# Side-chain swaps at the interface of a minibinder and a putative lumazine-binding protein

The target is a putative lumazine-binding protein from bacteria.

Target sequence: MTVLTAETNIRILLQAYFDGLYTSDAQMLERVFHPHALYATAVDGQLVQRNMQDYLEVIRQRTSPASRHEPRTDLILQLEVLGPHTAFAKVQCSIAERHFTDLLSLVRVDGHWQIMAKVFHYEPLGVASCTS

Starting binder sequence: MSEEELKKKIKEELKKYFYVELEVKDKEFLVAYFTSSKKWQLVIYSNNGKETEEIYEFFDLEELVKVILK

The two are predicted to dock like this:
């Protein structure tokens, strides 16, 4: 697999990632992530970590951004293919008035690219404010 | 390979993975289904590595498979 082919395959996978988040499609996201993928963030200095079963259950139970007609701000900031089996992506999207930046590690196993780690940060969506 | 055999192969692979890579008549393809748009996506890769990939969308898997087998 060439670097150009890998980038194309990964960009298609990342589109599914964004769509799965937007529509809260846990079945699609289950195929985008490796079954043993890591999900982690820190909120107020405390670790939040989920296995894929727990993460996908959160997705299944939430009201989707699509059902709220939320605008999409999906963006791939960085995509680096490091070798035939390893890649990194830095991406952004907005969900429920939060702006997410995701650090995604990807692996190619059994001929398929999947997300192996999602570590992320979010901030409230900026609205112009007279206070600081 | 018949259209029905190819459709079945694609659907079986998509049970576990988001996309299917296929080689038919020395051409490489990628097939995926996006529930958000309710469209199938077909990528046809250049055989010489210089050309950009061709990307097509279909509402029906049958139409996509006909392009692969043409």
């Amino acid at each position: 697999m060439t670097v150009l082919t890998a980038e194309t395959n990964i960009r298609i996978l990342l589109q599914a990632y964004f769509d799965g988040l937007y529509t809260s499609d846990a079945q699609m996201l289950e195929r985008v992530f490796h079954p043993h993928a890591l999900y982690a963030t820190a909120v107020d200095g405390q670790l939040v970590q989920r296995n894929m079963q727990d993460y996908l259950e959160v997705i299944r139970q939430r009201t989707s951004p699509a059902s709220r007609h939320e605008p999409r701000t999906d963006l791939i900031l960085q995509l680096e293919v490091l070798g035939p089996h390893t890649a990194f992506a830095k991406v952004q999207c907005s969900i429920a008035e939060r702006h997410f930046t995701d650090l995604l590690s990807l692996v190619r196993v059994d001929g398929h690219w999947q997300i192996m780690a999602k570590v992320f940060h979010y901030e409230p969506l900026g609205v112009a404010s007279c206070t600081s | 390979m018949s259209e029905e055999e190819l459709k079945k192969k694609i659907k079986e692979e998509l049970k576990k993975y988001f996309y299917v890579e296929l080689e038919v008549k020395d051409k490489e393809f990628l097939v995926a289904y996006f529930t958000s748009s309710k469209k199938w996506q077909l990528v046809i890769y250049s055989n010489n590595g210089k050309e950009t990939e061709e990307i097509y969308e279909f509402f029906d898997l049958e139409e996509l498979v006909k392009v692969i087998l043409k």

All structures and binding outcomes described here are computed predictions, and none has been checked by experiment.

## The binder's loops and fourth strand

The first mutant carries F18L, and with this swap the predicted affinity of the binder for the target falls. F18 lies in the loop after the binder's first helix, where its ring rests against target L13, A16, M28 and R31. Leucine keeps L13 and A16 and picks up I12, but no longer reaches M28 or R31. Hydrophobic character alone seems insufficient to cover this patch, and the starting sequence remains the working design.

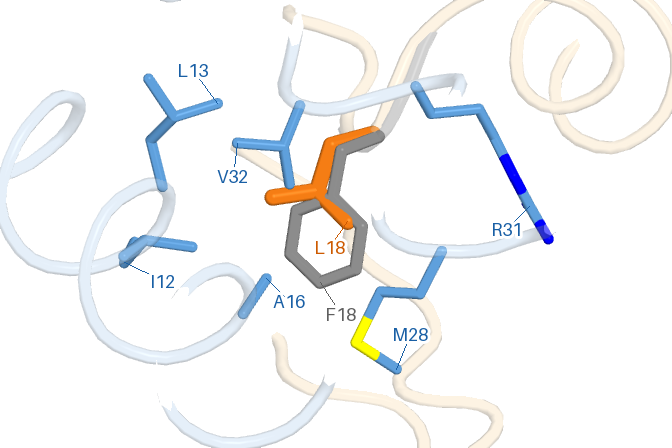
F18L among target I12, L13, A16, M28 and R31, with the old side chain in gray, the new one in orange and target residues in blue. Dashes in these pictures mark polar contacts in a single prediction; the text follows the consensus of the predictions, so the two can differ.

All told, the T35F mutant is predicted to bind the target far more weakly. T35, in another binder loop, forms a hydrogen bond with target D25. Phenylalanine cannot do so and leans on target M28 instead. Farther away, binder E13 and Y19 lose their hydrogen bonds to target H112, and binder E21 loses its salt bridge to target R108, which suggests that the bulky ring shifts the whole binder.

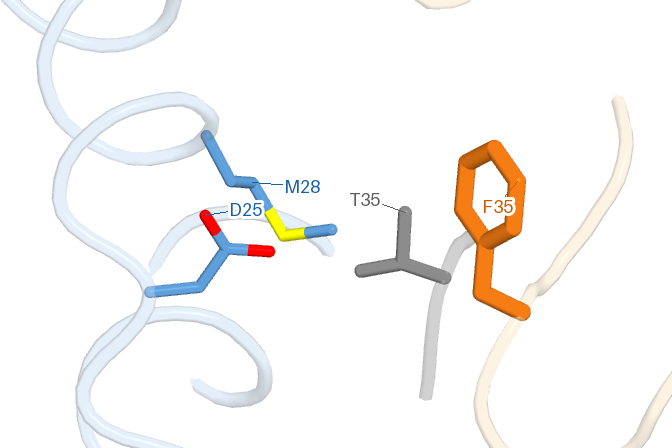
T35F beside target D25 and M28.

The double swap K15F+F18H greatly weakens the modelled affinity. Position 15, in the binder's first helix, only grazes target R31 with either side chain. Histidine at position 18 meets target I12 and A16 but gives up L13, M28 and R31. A smaller, more polar ring plausibly suits this largely hydrophobic patch poorly, although the effects of the two swaps cannot be separated.

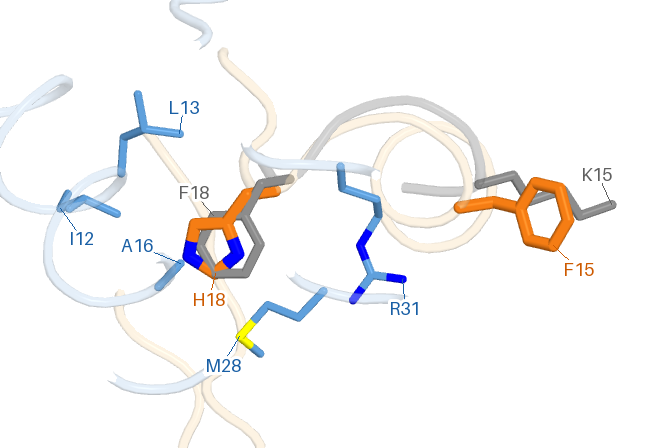
K15F+F18H with target I12, L13, A16, M28 and R31.

E53V leaves the design about equally good as a binder in the prediction. On the binder's fourth strand, E53 lies against target T8 and forms a hydrogen bond with it, whereas valine makes a nonpolar contact with target L4. One interaction appears to compensate for the other, and the working design is unchanged.

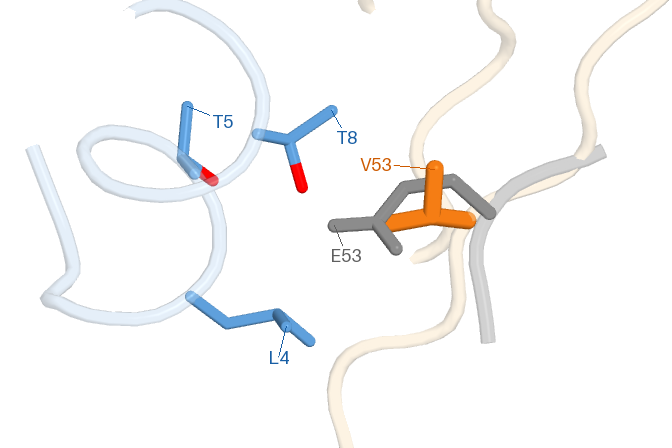
E53V near target L4, T5 and T8.

## The aromatic side chains and their neighbours

In comparison to the working design, the binder carrying Y19F shows a large loss of predicted affinity. Binder loop residue Y19 rests on target H112, makes a backbone hydrogen bond with it, and uses its hydroxyl to bond to the backbone of target W113. Phenylalanine makes neither bond and settles among target N9, L13 and W113. Since only the hydroxyl has been removed, that group probably holds the ring in place.

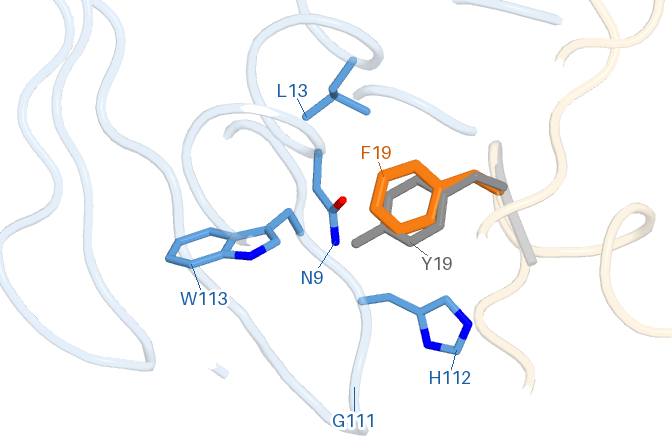
Y19F with target N9, L13, G111, H112 and W113.

Against the same reference, F34M is computed to be far worse. F34, on the binder's second strand, covers I12, Q15 and A16 along a target helix. With methionine there, the binder cannot be placed reliably on the target, so its new contacts are unknown. A flexible chain may be a poor substitute for a broad, rigid ring.

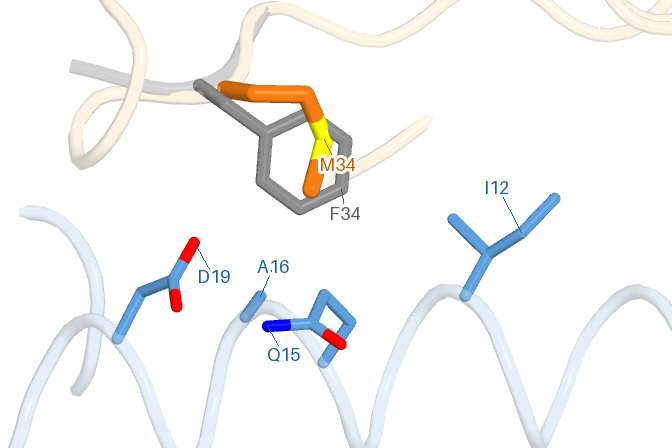
F34M laid onto the earlier design's pose, with target I12, Q15, A16 and D19.

With F18Y, the expected affinity falls steeply. Tyrosine touches target I12, L13, A16 and V32, but like leucine and histidine it loses M28 and R31. Binder F34 also parts from target I12. The added hydroxyl is probably hard to accommodate in these nonpolar surroundings, so being aromatic is not enough at this position.

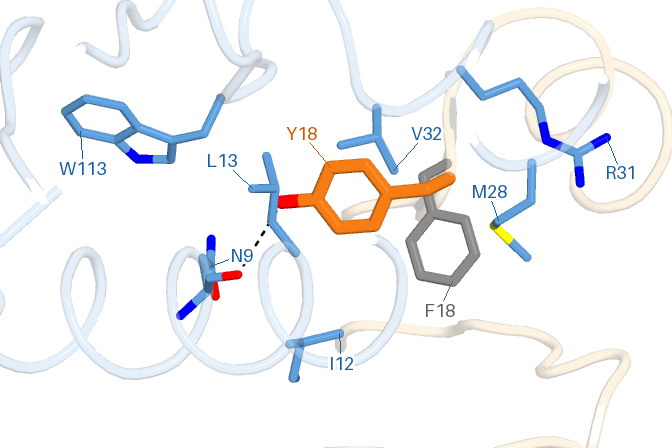
F18Y among target I12, L13, M28, R31 and V32.

Taken as a whole, the T35I+V43A mutant is predicted to bind much more weakly. Before the swaps, binder T35 bonds to target D25, while V43 on the binder's third strand only brushes target T8 and I12. Afterwards, no dependable arrangement of the complex emerges. Losing the threonine hydroxyl is one possible cause, but this mutant alone cannot show which swap is responsible.

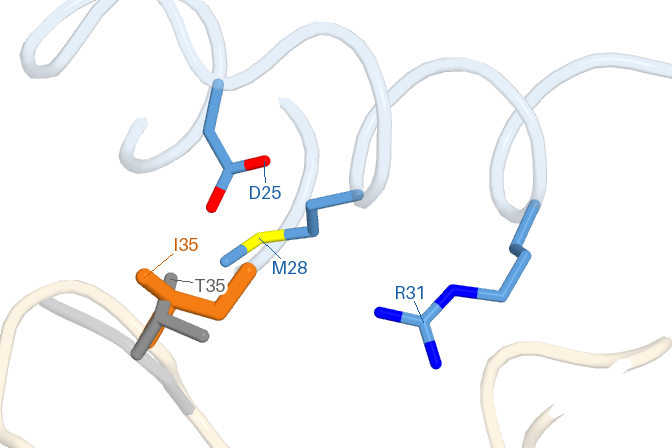
T35I from the double mutant, laid onto the earlier design's pose, with target D25, M28 and R31.

F34V sharply weakens the computed affinity. As with methionine, the binder has no well-defined position once the ring over target I12, Q15 and A16 is gone. Valine is hydrophobic and generally suits a strand, so the likelier shortcoming is that it cannot supply the flat surface of phenylalanine.

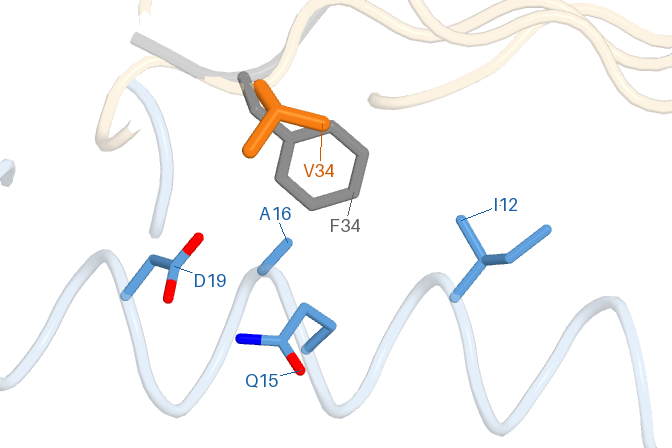
F34V laid onto the earlier design's pose, with target I12, Q15, A16 and D19.

L14F leaves the design a much weaker binder in the model. This position in the binder's first helix forms a backbone hydrogen bond with target R31, and the bond survives the swap. Elsewhere, target I12 loses contact with binder F34 and gains it with F18. The larger side chain may disturb the seating of those rings, but the contacts do not fully explain so large a loss.

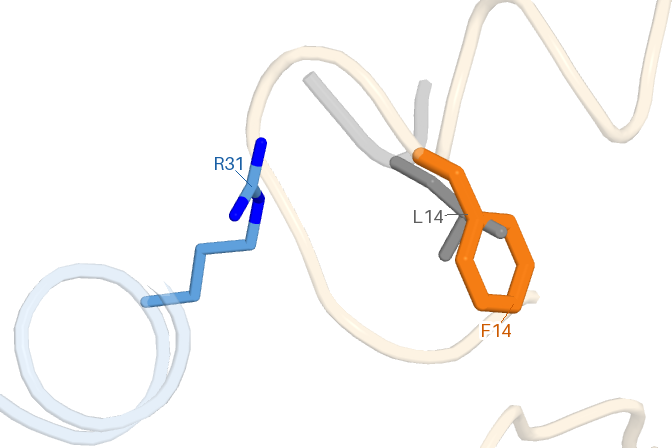
L14F beside target R31.

Relative to the working design, the binder carrying F18E shows a large loss of expected affinity. The ring that spanned target L13, A16, M28 and R31 gives way to a carboxylate, and no reliable binding geometry is found. Glutamate could in principle pair with R31, but the cost of burying a charge among the nonpolar residues probably dominates.

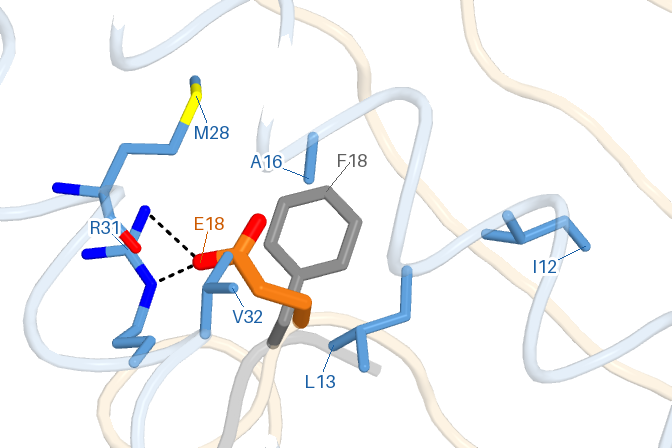
F18E with target I12, L13, A16, M28, R31 and V32.

## The strand surface and the surrounding loops

Set against the working design, L30T+E53V is predicted to bind better. On the binder's second strand, L30 lies against target N9 and I12; threonine keeps the I12 contact and forms a hydrogen bond with N9. Binder V53 again trades target T8 for L4. Binder F18, Y19 and V43 gain contacts with target I12, N9 and T8, respectively, while binder T35 loses its bond to target D25.

Because E53V alone made little difference, the gain probably depends on L30T, by itself or together with V53. Threonine offers a hydroxyl to the asparagine and a methyl group to the isoleucine, a plausible match for this mixed surface. Both swaps enter the working design.

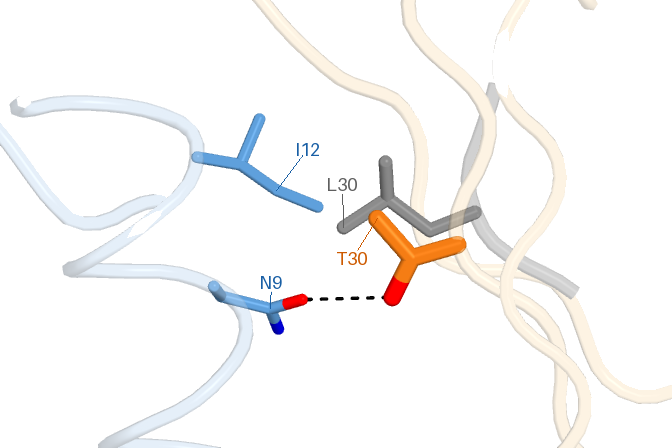
L30T from the double mutant, with target N9 and I12.

With T35I alone, the predicted affinity of this new working design falls. Both threonine and isoleucine only skim target D25 and M28 here, so a broken hydrogen bond cannot be the explanation. The losses appear elsewhere: binder F18 leaves target R31, and binder T30 and F34 leave target I12. The larger, nonpolar side chain may unsettle the interface indirectly.

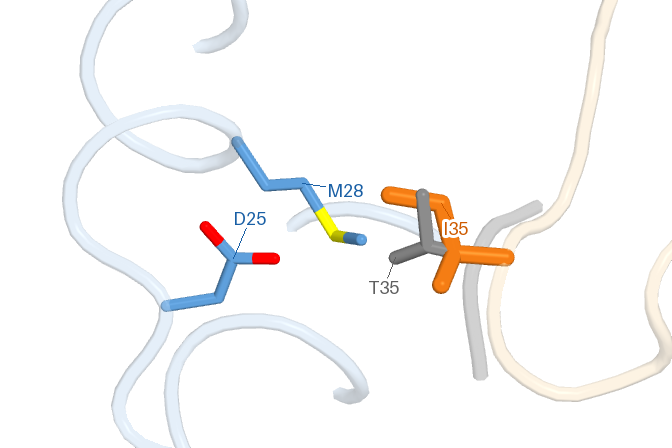
T35I beside target D25 and M28.

Overall, the S2T+K25R mutant is expected to bind much as the working design does. Both swaps are conservative and lie in binder loops, and neither position has a lasting contact with the target before or after. They are not carried forward.

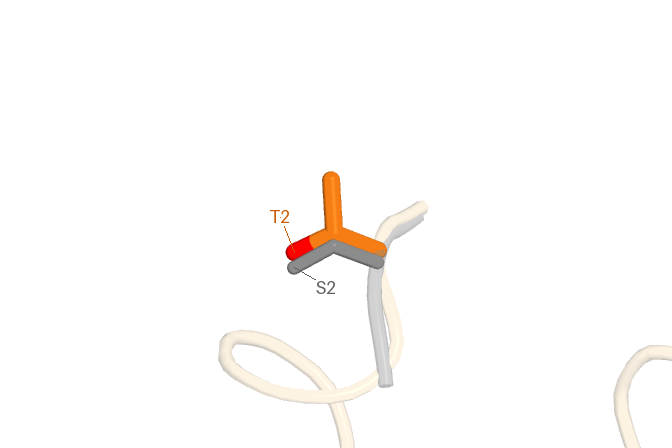
S2T from the double mutant, with no target residue close enough to be drawn.

Y19S weakens the modelled affinity. Serine preserves the backbone hydrogen bond with target H112, but loses the ring's contacts with target N9 and H112 and the bond to the W113 backbone. Together with Y19F, this suggests that the position needs both a ring and a hydroxyl, the ring filling space and carrying the hydroxyl out to its partner.

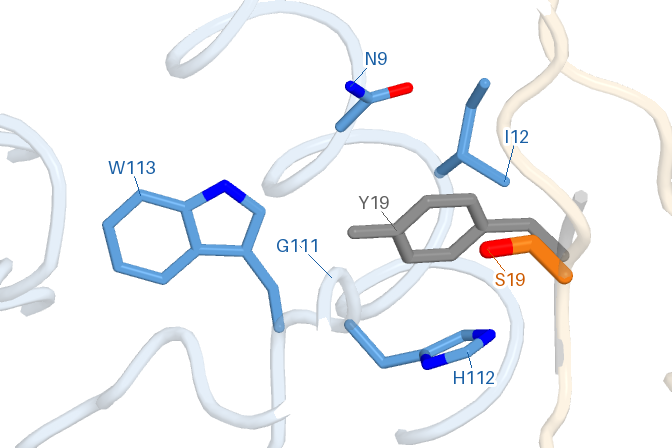
Y19S with target N9, I12, G111, H112 and W113.

V43A makes the design a stronger predicted binder. Valine on the binder's third strand sits against target T8, which alanine scarcely reaches. Meanwhile, binder T35 recovers its hydrogen bond with target D25, and binder E51 comes to rest on target T2. Removing bulk may let the sheet settle more favourably against the target. V43A joins the working design, and its result points to T35I as the likelier liability in T35I+V43A, although the background sequence differs.

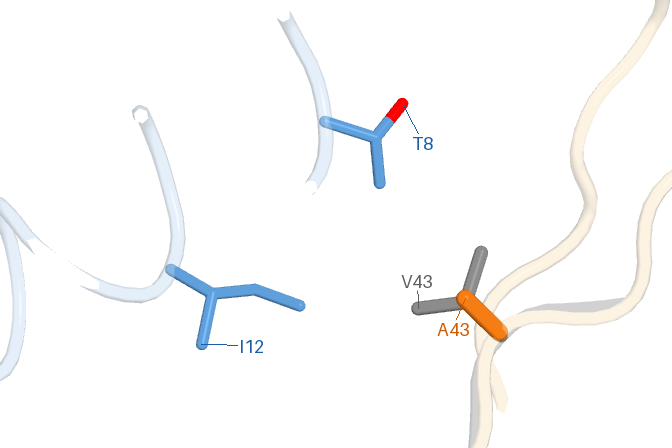
V43A near target T8 and I12.

## The loops facing target D19, D25 and H112

Compared with the updated working design, the binder carrying T35I+E57T shows a large loss of computed affinity. Isoleucine removes the restored hydrogen bond and makes only glancing contact with target D25 and M28. Position 57, on the binder's fourth strand, has no persistent target contact in either form. The earlier single mutant makes T35I the likelier cause, but a contribution from E57T cannot be excluded.

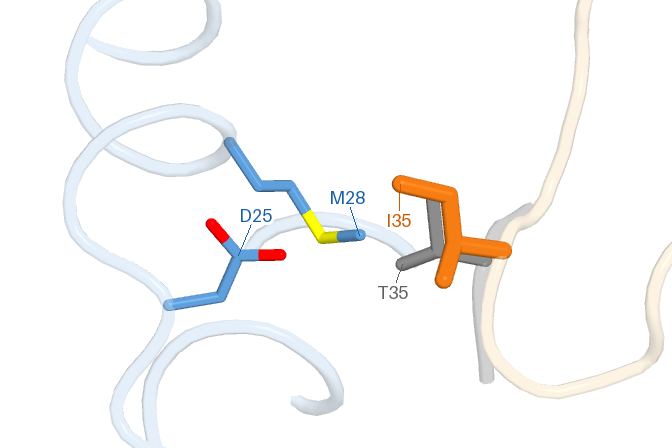
T35I from the double mutant, with target D25 and M28.

Against the working design, Y17L+S36A is predicted to bind far worse. Binder loop residue Y17 lies across target H112 and Q114; leucine keeps H112, loses Q114 and gains a backbone hydrogen bond with target R31. At binder loop position 36, alanine still touches target D19 but lacks the hydroxyl that bonded to it. Binder E13 also loses its hold on target H112. Either swap, or both, could account for the result.

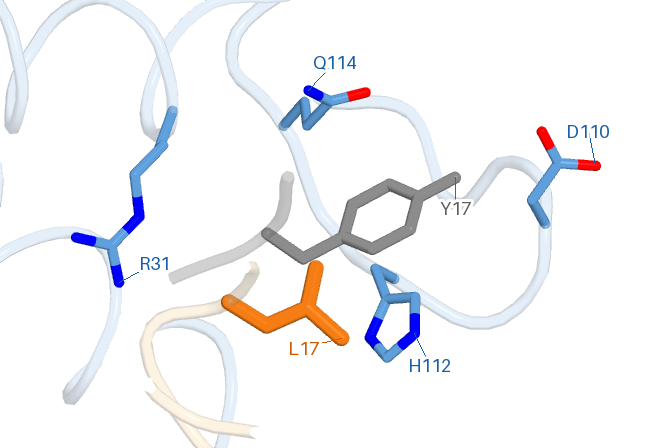
Y17L from the double mutant, with target R31, D110, H112 and Q114.

## The interface as a whole

The best design overall is the starting binder with L30T+V43A+E53V. It is predicted to bind better than the start, and its interface is modelled with confidence.

Final binder sequence: MSEEELKKKIKEELKKYFYVELEVKDKEFTVAYFTSSKKWQLAIYSNNGKETVEIYEFFDLEELVKVILK

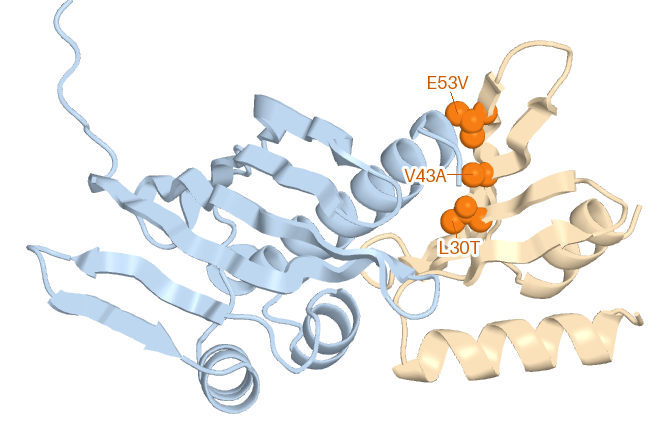
The whole final complex, with the target in pale blue, the binder in pale orange and the side chains changed by L30T+V43A+E53V as orange spheres.

The predictions favor a binder built around aromatic side chains. Phenylalanine at position 18 spans target I12, A16, M28 and R31, and phenylalanine at 34 covers target I12, Q15 and A16. Tyrosine at 19 lies on target N9 and H112 and bonds to the W113 backbone. Every replacement tried at these positions lowers predicted affinity, even the addition or removal of a hydroxyl.

Around these rings, the models favor small polar side chains: threonine at binder position 30 for target N9, threonine at 35 for target D25 and, less certainly, serine at 36 for target D19. Alanine is preferred to valine at binder position 43, whereas glutamate and valine perform alike at 53 when compared directly. The best design also retains binder E13 and Y17 against target H112, binder E21 paired with target R108, and binder Y45 against target T5, T8 and N9, although none of these is varied on its own.

The predictions argue against larger hydrophobic side chains at binder position 35, phenylalanine at 14, polar or charged groups at 18 and aliphatic substitutes at 34. They favor leaving the aromatic residues intact and adjusting size and polarity on the strands that face target T8, N9 and I12.